# Substitutions in a minibinder against a *Coprinopsis cinerea* serine protease inhibitor

The target was a serine protease inhibitor from *Coprinopsis cinerea*.

Target sequence: MTIPSGTYVITSKVNDLHVGRPLTEDRSLFPKRIVVLPQDSNNTSEIFWVVEKTEEVYILKARGSPVAPHEGKLFADLVGELEHKTWFIVSQPQHGENVYTVENTSDRKGWVVPHRAEELSQVEVKPLTATDSLPPQYPATELFVFNLILDD

Starting binder sequence: NKLIEALAGGDLETLYELLEDMSEDEIKEIVQEAEITEEIFENAYNFIKEQLGDDFKFAYEEVKEAEDPKKRDRMKKAMLHQALIELKELKKNQ

Predicted starting complex, target first:
């Protein structure tokens, strides 16, 4: 049901690409985009996530910076200016082993990789579109695979 | 704080020894706990400029423009964290 704190790689079910923070960024202190990474991206600084569990909620960090939604998109917050940095990571076993939705605790909006996302397209944060069925069915655009690399 | 002292003092050898076994999150935790005075920040920036050129000039200017002391402190720490990651990456490529 729940994943432990640790270091993970995360991929989108829509295209099997890693999501993360590109190494090539401007050196400003503005929030940094979380994107769908190129297929050949294997740099740990781009694809490793530190996932911290506190009770029932999670903080997810890209290069040490927690992620939060801003204007419907996912950002890493370098200087603490963004709100709503806690997430539910909800198991969706009807879609496969290690498959999850990632939903903000403030409004239950979730991570979305659009169907036609190109490499380096930003991950969005939008209302999820599950069916009314039991179990609910989610589109691949809203589903993410978490693979544990190193547990805490 | 040995990491910040090495950075501000320009002690590249000690800096690399400390960074070698640290993850990016561990570096952030250490930077977050440090007391970054204006003198320390200026010395660190001068050393960063010596090692990385003008890569952090824009971030430095953002810090200098910040008026809120708490936000300014967070910005200093964010800049130093990013720079330490880049110095660690520079070492790996040598």
């Amino acid at each position: 049901m729940t994943i432990p704190s640790g270091t993970y790689v995360i991929t989108s079910k829509v295209n099997d690409l890693h999501v993360g923070r590109p190494l090539t960024e401007d050196r400003s202190l503005f929030p940094k985009r979380i994107v769908v990474l190129p297929q050949d991206s294997n740099n740990t600084s781009e694809i490793f996530w530190v996932v911290e569990k506190t009770e029932e909620v999670y903080i997810l960090k890209a290069r040490g910076s927690p992620v939060a939604p801003h204007e419907g998109k996912l950002f890493a917050d370098l200087v603490g200016e963004l709100e709503h940095k806690t997430w539910f990571i909800v198991s969706q076993p009807q879609h496969g082993e290690n498959v999850y939705t990632v939903e903000n605790t403030s409004d239950r909006k979730g991570w979305v990789v659009p169907h036609r996302a190109e490499e380096l397209s930003q991950v969005e944060v939008k209302p999820l579109t599950a069916t009314d069925s039991l179990p609910p069915q989610y589109p691949a655009t809203e589903l993410f695979v978490f693979n544990l690399i190193l547990d805490d | 704080n040995k990491l910040i002292e090495a950075l501000a003092g320009g002690d590249l050898e000690t800096l690399y020894e400390l960074l070698e076994d640290m993850s990016e999150d561990e570096i952030k935790e250490i930077v977050q706990e440090a007391e970054i005075t204006e003198e320390i920040f200026e010395n660190a920036y001068n050393f960063i400029k010596e090692q990385l050129g003008d890569d952090f000039k824009f971030a430095y200017e953002e810090v200098k423009e910040a008026e809120d002391p708490k936000k300014r402190d967070r910005m200093k720490k964010a800049m130093l964290h990013q720079a330490l990651i880049e110095l660690k990456e520079l070492k790996k490529n040598q």

All structures and outcomes here reflect a computed view of the interface, not laboratory measurements.

## 1. Position 78

Leucine in place of the binder's Ala78 was likely a large setback. In helix 6, the alanine had rested against target Leu78, and the variant could not be placed reliably on the target. This suggested little room for a larger side chain.

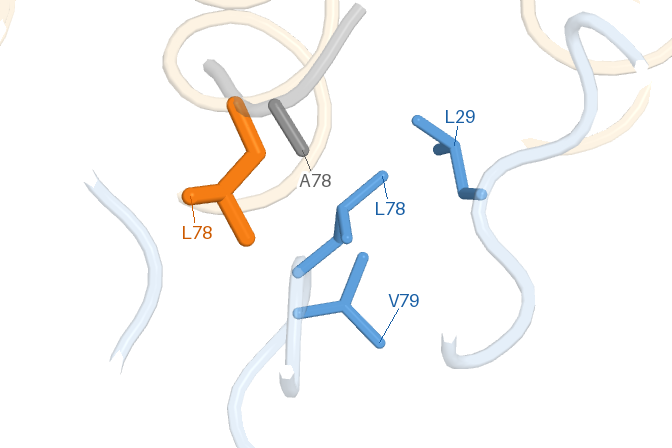
Leucine in place of binder Ala78, with the old side chain gray, the new one orange and target Leu29, Leu78 and Val79 blue. Dashes in these pictures mark polar contacts in a single prediction; the text counts only contacts that most of the models share.

## 2. Position 78

The variant with phenylalanine in place of Ala78 was predicted to lose much of its affinity. Again, no dependable binding arrangement emerged. Both larger hydrophobic residues probably crowded a spot where a methyl group already reached target Leu78.

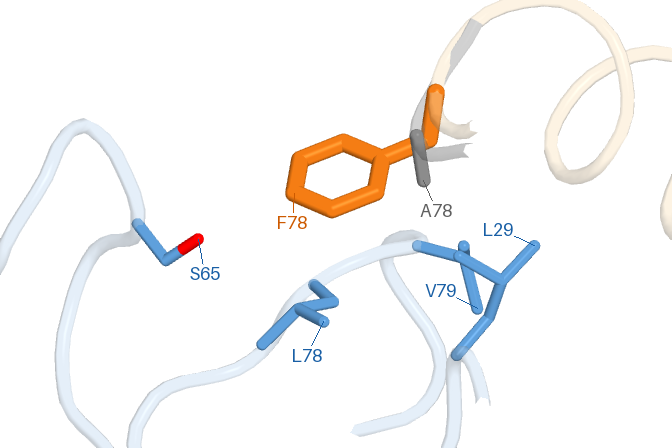
Phenylalanine in place of Ala78, with target Leu29, Ser65, Leu78 and Val79.

## 3. Positions 78 and 89

The computed effect of leucine in place of Ala78, with threonine in place of Glu89, was to weaken binding greatly. Glu89 had only grazed target Ser45. Replacing it did not rescue the leucine variant, whose placement remained uncertain, and the starting sequence stayed the working design.

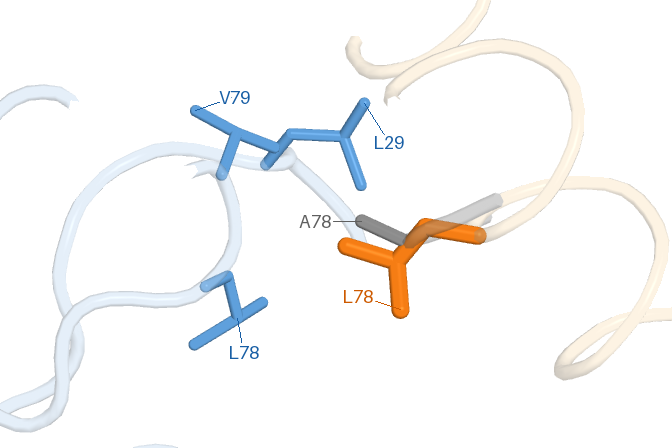
Leucine in place of Ala78, with target Leu29, Leu78 and Val79.

## 4. Position 28

According to the prediction, the variant with histidine in place of Lys28 bound better, and it became the working design. Both residues, in helix 3, lay against target Gly64 and hydrogen-bonded to its backbone. The less flexible ring may have suited the exposed backbone at glycine better than a long lysine chain. Elsewhere, binder Gln82 lost contact with target Leu78.

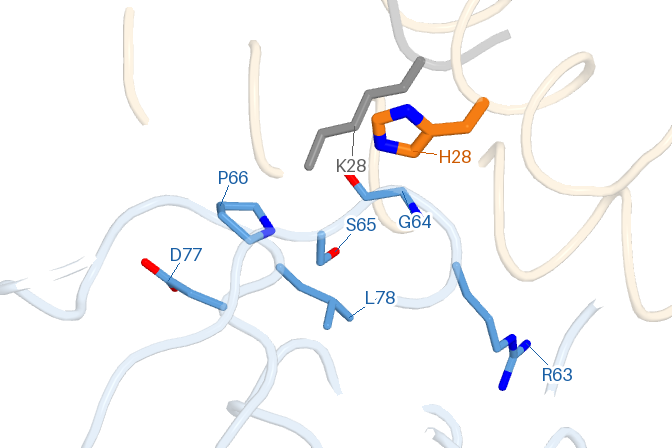
Histidine in place of Lys28, with target Arg63, Gly64, Ser65 and Leu78.

## 5. Position 62

Glutamine in place of Glu62 was predicted to enhance affinity greatly over the working design, and was carried forward. This helix 5 residue kept both its packing against target Leu29 and its hydrogen bond to that residue's backbone, while binder Gln82 regained target Leu78. A neutral amide is easier to bury than a carboxylate and can also donate hydrogen bonds, which may explain the gain.

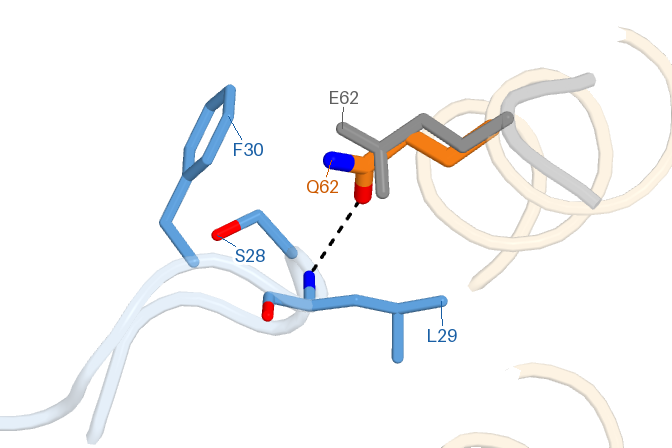
Glutamine in place of Glu62, with target Ser28, Leu29 and Phe30.

## 6. Position 71

Arginine in place of Lys71 was likely a setback. Either residue formed a salt bridge from helix 6 to target Glu81. However, binder Glu24 lost its salt bridge to target Arg63, and binder His28 its hydrogen bond to target Gly64. The unchanged local pairing did not explain these losses, and lysine was retained.

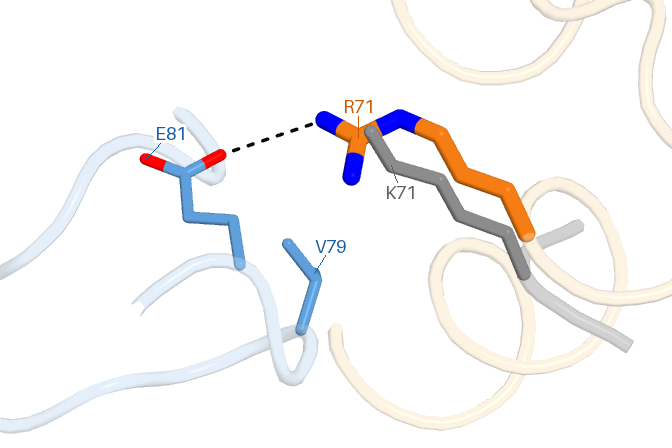
Arginine in place of Lys71, with target Val79 and Glu81.

## 7. Position 62

The variant with tyrosine in place of Gln62 was expected to lose affinity sharply. Glutamine had hydrogen-bonded to the backbone of target Leu29, whereas tyrosine yielded no trustworthy model of the complex. The bulky ring probably could not reproduce the amide's fit.

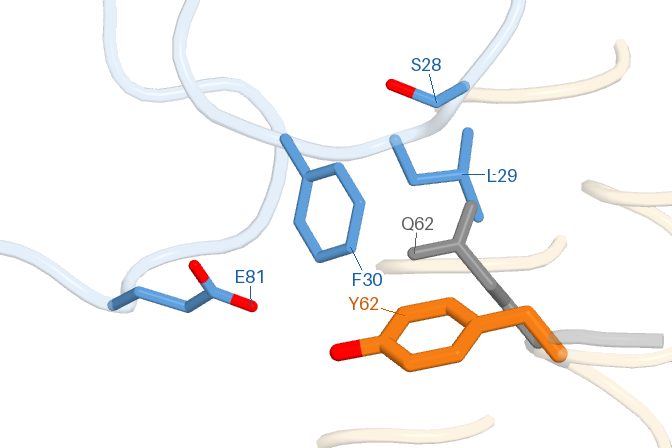
Tyrosine in place of Gln62, laid onto the earlier design's pose, with target Ser28, Leu29, Phe30 and Glu81.

## 8. Positions 62 and 86

The modelled effect of tyrosine in place of Gln62, with aspartate in place of Glu86, was much weaker binding. Tyrosine touched target Leu29 and Phe30 and hydrogen-bonded to target Glu81, but lacked the bond to the Leu29 backbone. Asp86 kept the salt bridge to target Arg27, while binder Asp55 lost its Arg27 contacts and binder Gln82 its hydrogen bond to target Ser28. Given step 7, tyrosine was the likelier cause. Neither substitution was kept.

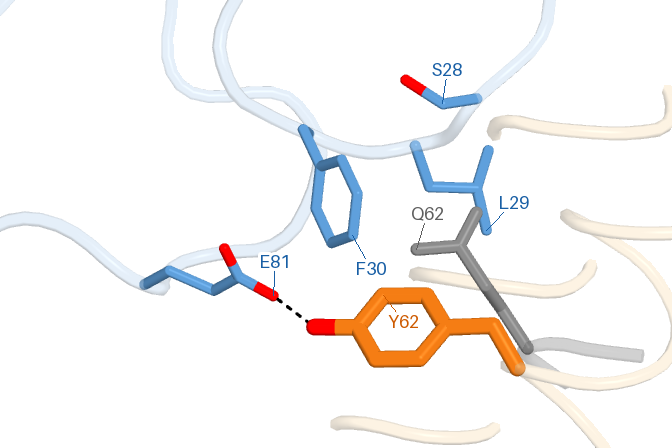
Tyrosine in place of Gln62, with target Ser28, Leu29, Phe30 and Glu81.

## 9. Positions 55 and 58

With glycine in place of Asp55 and leucine in place of Phe58, predicted binding was far worse than for the working design. Glycine gave up the packing and salt bridge with target Arg27, and leucine reached target Ser28 but no longer Phe30. New packing of binder Ala59 on Ser28 and binder Glu86 on Arg27 did not compensate. Glycine may also have loosened helix 5, although neither substitution was tested alone.

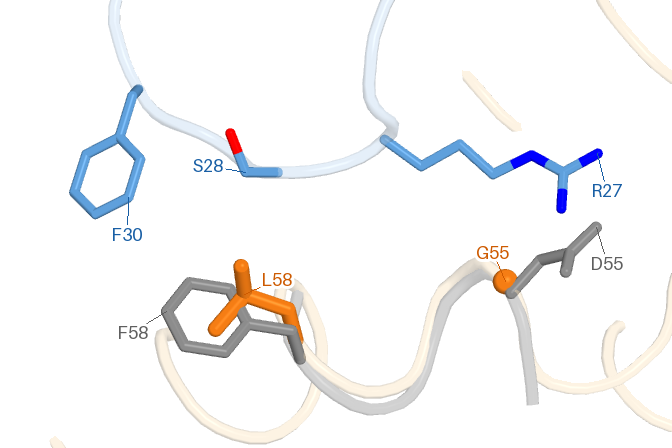
Leucine in place of Phe58 and glycine in place of Asp55, with target Arg27, Ser28 and Phe30.

## 10. Positions 29 and 74

Methionine in place of Glu29, with lysine in place of Arg74, was predicted to reduce affinity, and the pair was dropped. Binder position 29 made no lasting contact in either form. Arg74, in helix 6, had hydrogen-bonded to the backbone of target Val79, which the shorter lysine scarcely reached. That loss plausibly contributed, but was not isolated. The binder also lost Glu24's salt bridge to target Arg63 and gained a hydrogen bond from Glu89 to target Asn43.

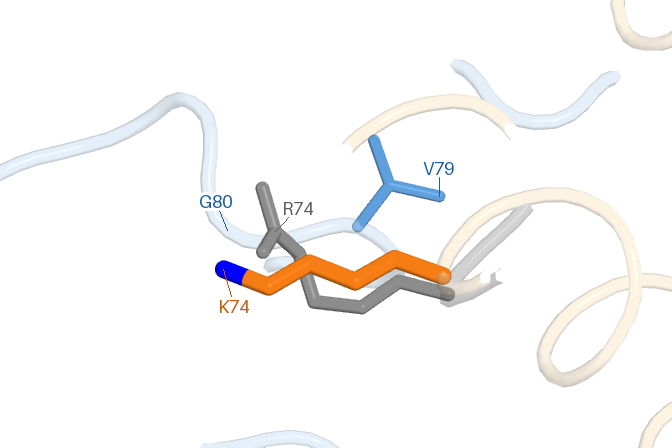
Lysine in place of Arg74, with target Val79 and Gly80.

## 11. Position 24

Valine in place of Glu24 likely made no real difference and was not adopted. From helix 3, valine still lay against target Ser45 and Arg63, but without glutamate's hydrogen bond to the former or salt bridge to the latter. Those polar contacts apparently added little net benefit.

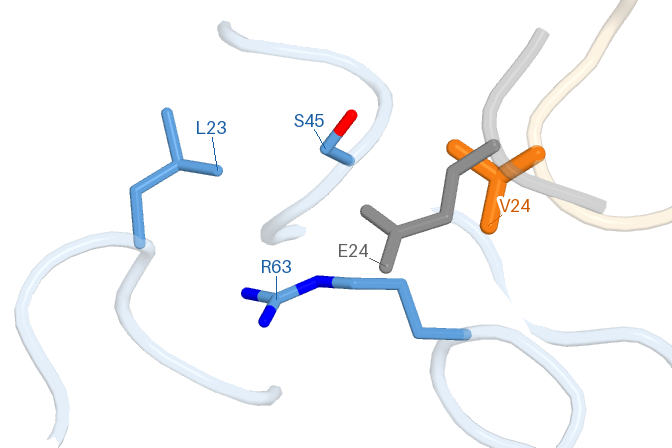
Valine in place of Glu24, with target Leu23, Ser45 and Arg63.

## 12. Position 28

The variant with asparagine in place of His28 was predicted to suffer a large loss of affinity, so histidine stayed. Asparagine only brushed target Gly64 and made no backbone hydrogen bond, and binder Gln82 lost its bond to target Ser28. Since lysine and histidine had both reached Gly64, asparagine was probably too short.

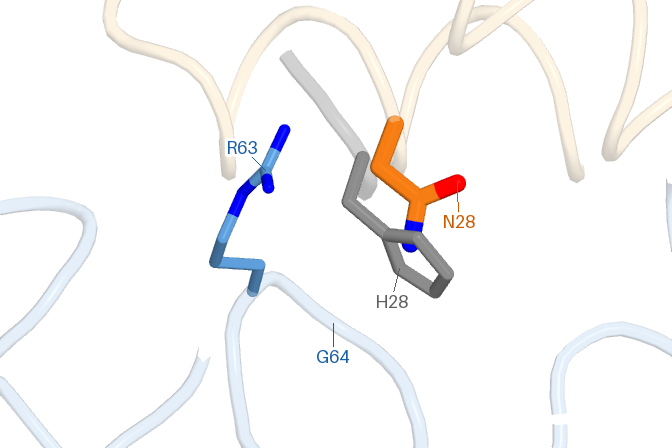
Asparagine in place of His28, with target Arg63 and Gly64.

## 13. Positions 29 and 59

The computed effect of asparagine in place of Glu29, with arginine in place of Ala59, was to weaken binding severely. Binder position 29 still made no stable contact. Ala59 had touched target Leu29, whereas arginine also pressed against target Ser28 and Arg27, bringing two positive charges together. Binder Phe56 lost its packing on Arg27, Glu86 its salt bridge there, and Gln82 its contact with target Leu78. Repulsion and crowding were plausible causes, and neither substitution was kept.

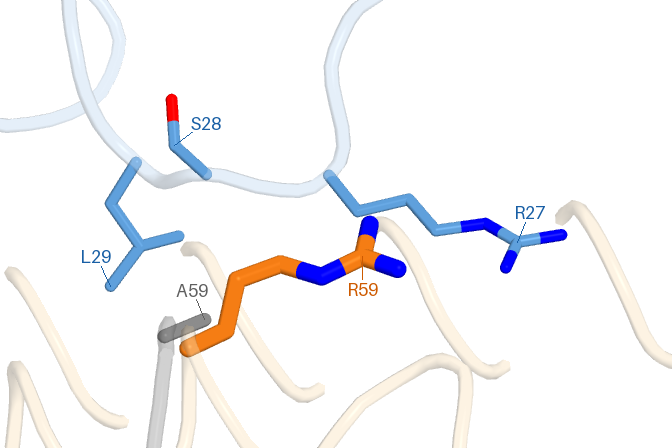
Arginine in place of Ala59, with target Arg27, Ser28 and Leu29.

## 14. Positions 24 and 86

According to the prediction, the variant with aspartate in place of both Glu24 and Glu86 bound better, and it became the working design. Asp24 kept its contacts with target Ser45 and Arg63 except the salt bridge, and Asp86 still paired with target Arg27. In helix 6, His81 and Ile85 now met target Arg63, and Glu89 hydrogen-bonded to target Asn43. Binder Asp55 lost its Arg27 contacts, and Gln82 its bond to target Ser28. The shorter acids may have let helix 6 settle closer, but neither could be credited alone.

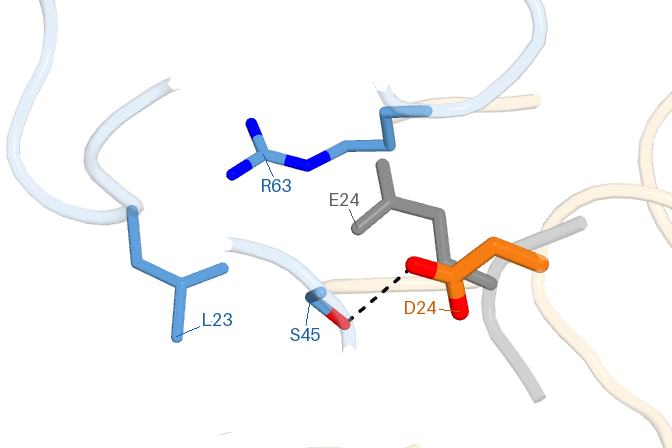
Aspartate in place of Glu24, with target Leu23, Ser45 and Arg63.

## 15. Position 58

Glutamine in place of Phe58 was predicted to preserve about the affinity of the working design, and was not adopted. It kept contact with target Ser28 but lost Phe30, which binder Gln62 picked up. The ring thus seemed dispensable here, suggesting that its loss alone might not explain step 9.

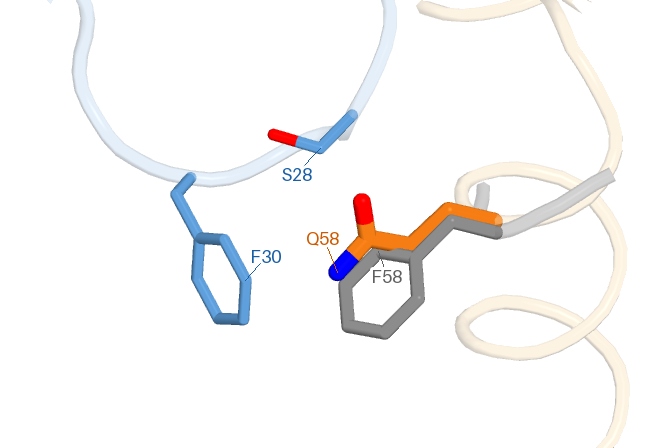
Glutamine in place of Phe58, with target Ser28 and Phe30.

## 16. Position 62

Isoleucine in place of Gln62 was likely a setback, and glutamine stayed. Both the packing and the backbone hydrogen bond at target Leu29 disappeared, leaving no persistent contact. The branched, nonpolar side chain could not form that bond and probably lacked the reach.

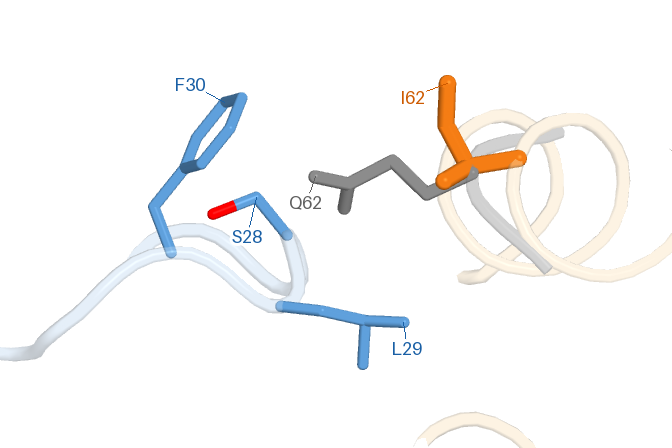
Isoleucine in place of Gln62, with target Ser28, Leu29 and Phe30.

## Final design and target preferences

The best design came from step 14. It carried Asp24, His28, Gln62 and Asp86, ranked far above the start and had a confidently predicted interface.

Final binder sequence: NKLIEALAGGDLETLYELLEDMSDDEIHEIVQEAEITEEIFENAYNFIKEQLGDDFKFAYEQVKEAEDPKKRDRMKKAMLHQALIDLKELKKNQ

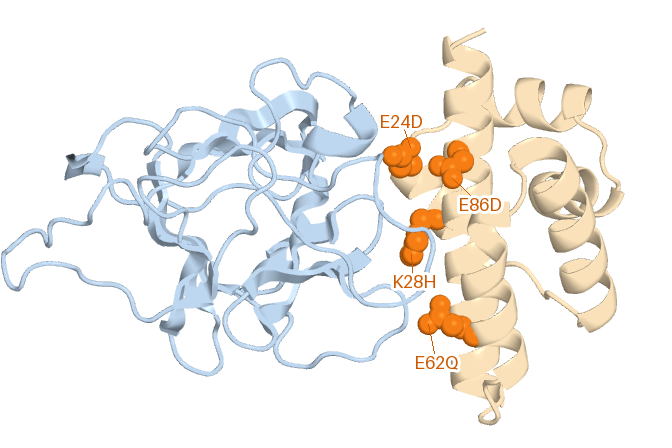
The whole final complex, with the target pale blue, the binder pale orange and side chains differing from the start as orange spheres.

The predictions favored binder side chains that hydrogen-bond to the backbone of the target's loops: glutamine at 62 for Leu29, histidine at 28 for Gly64 and, less certainly, arginine at 74 for Val79. They favored alanine at 78 against target Leu78, probably alanine at 59, and lysine over arginine at 71. Aspartates at 24 and 86, facing target Ser45 and Arg27, were preferred as a pair, although position 24 tolerated valine, as 58 did glutamine. They argued against bulk at 78, tyrosine or isoleucine at 62, a short side chain at 28 and, tentatively, positive charge beside target Arg27.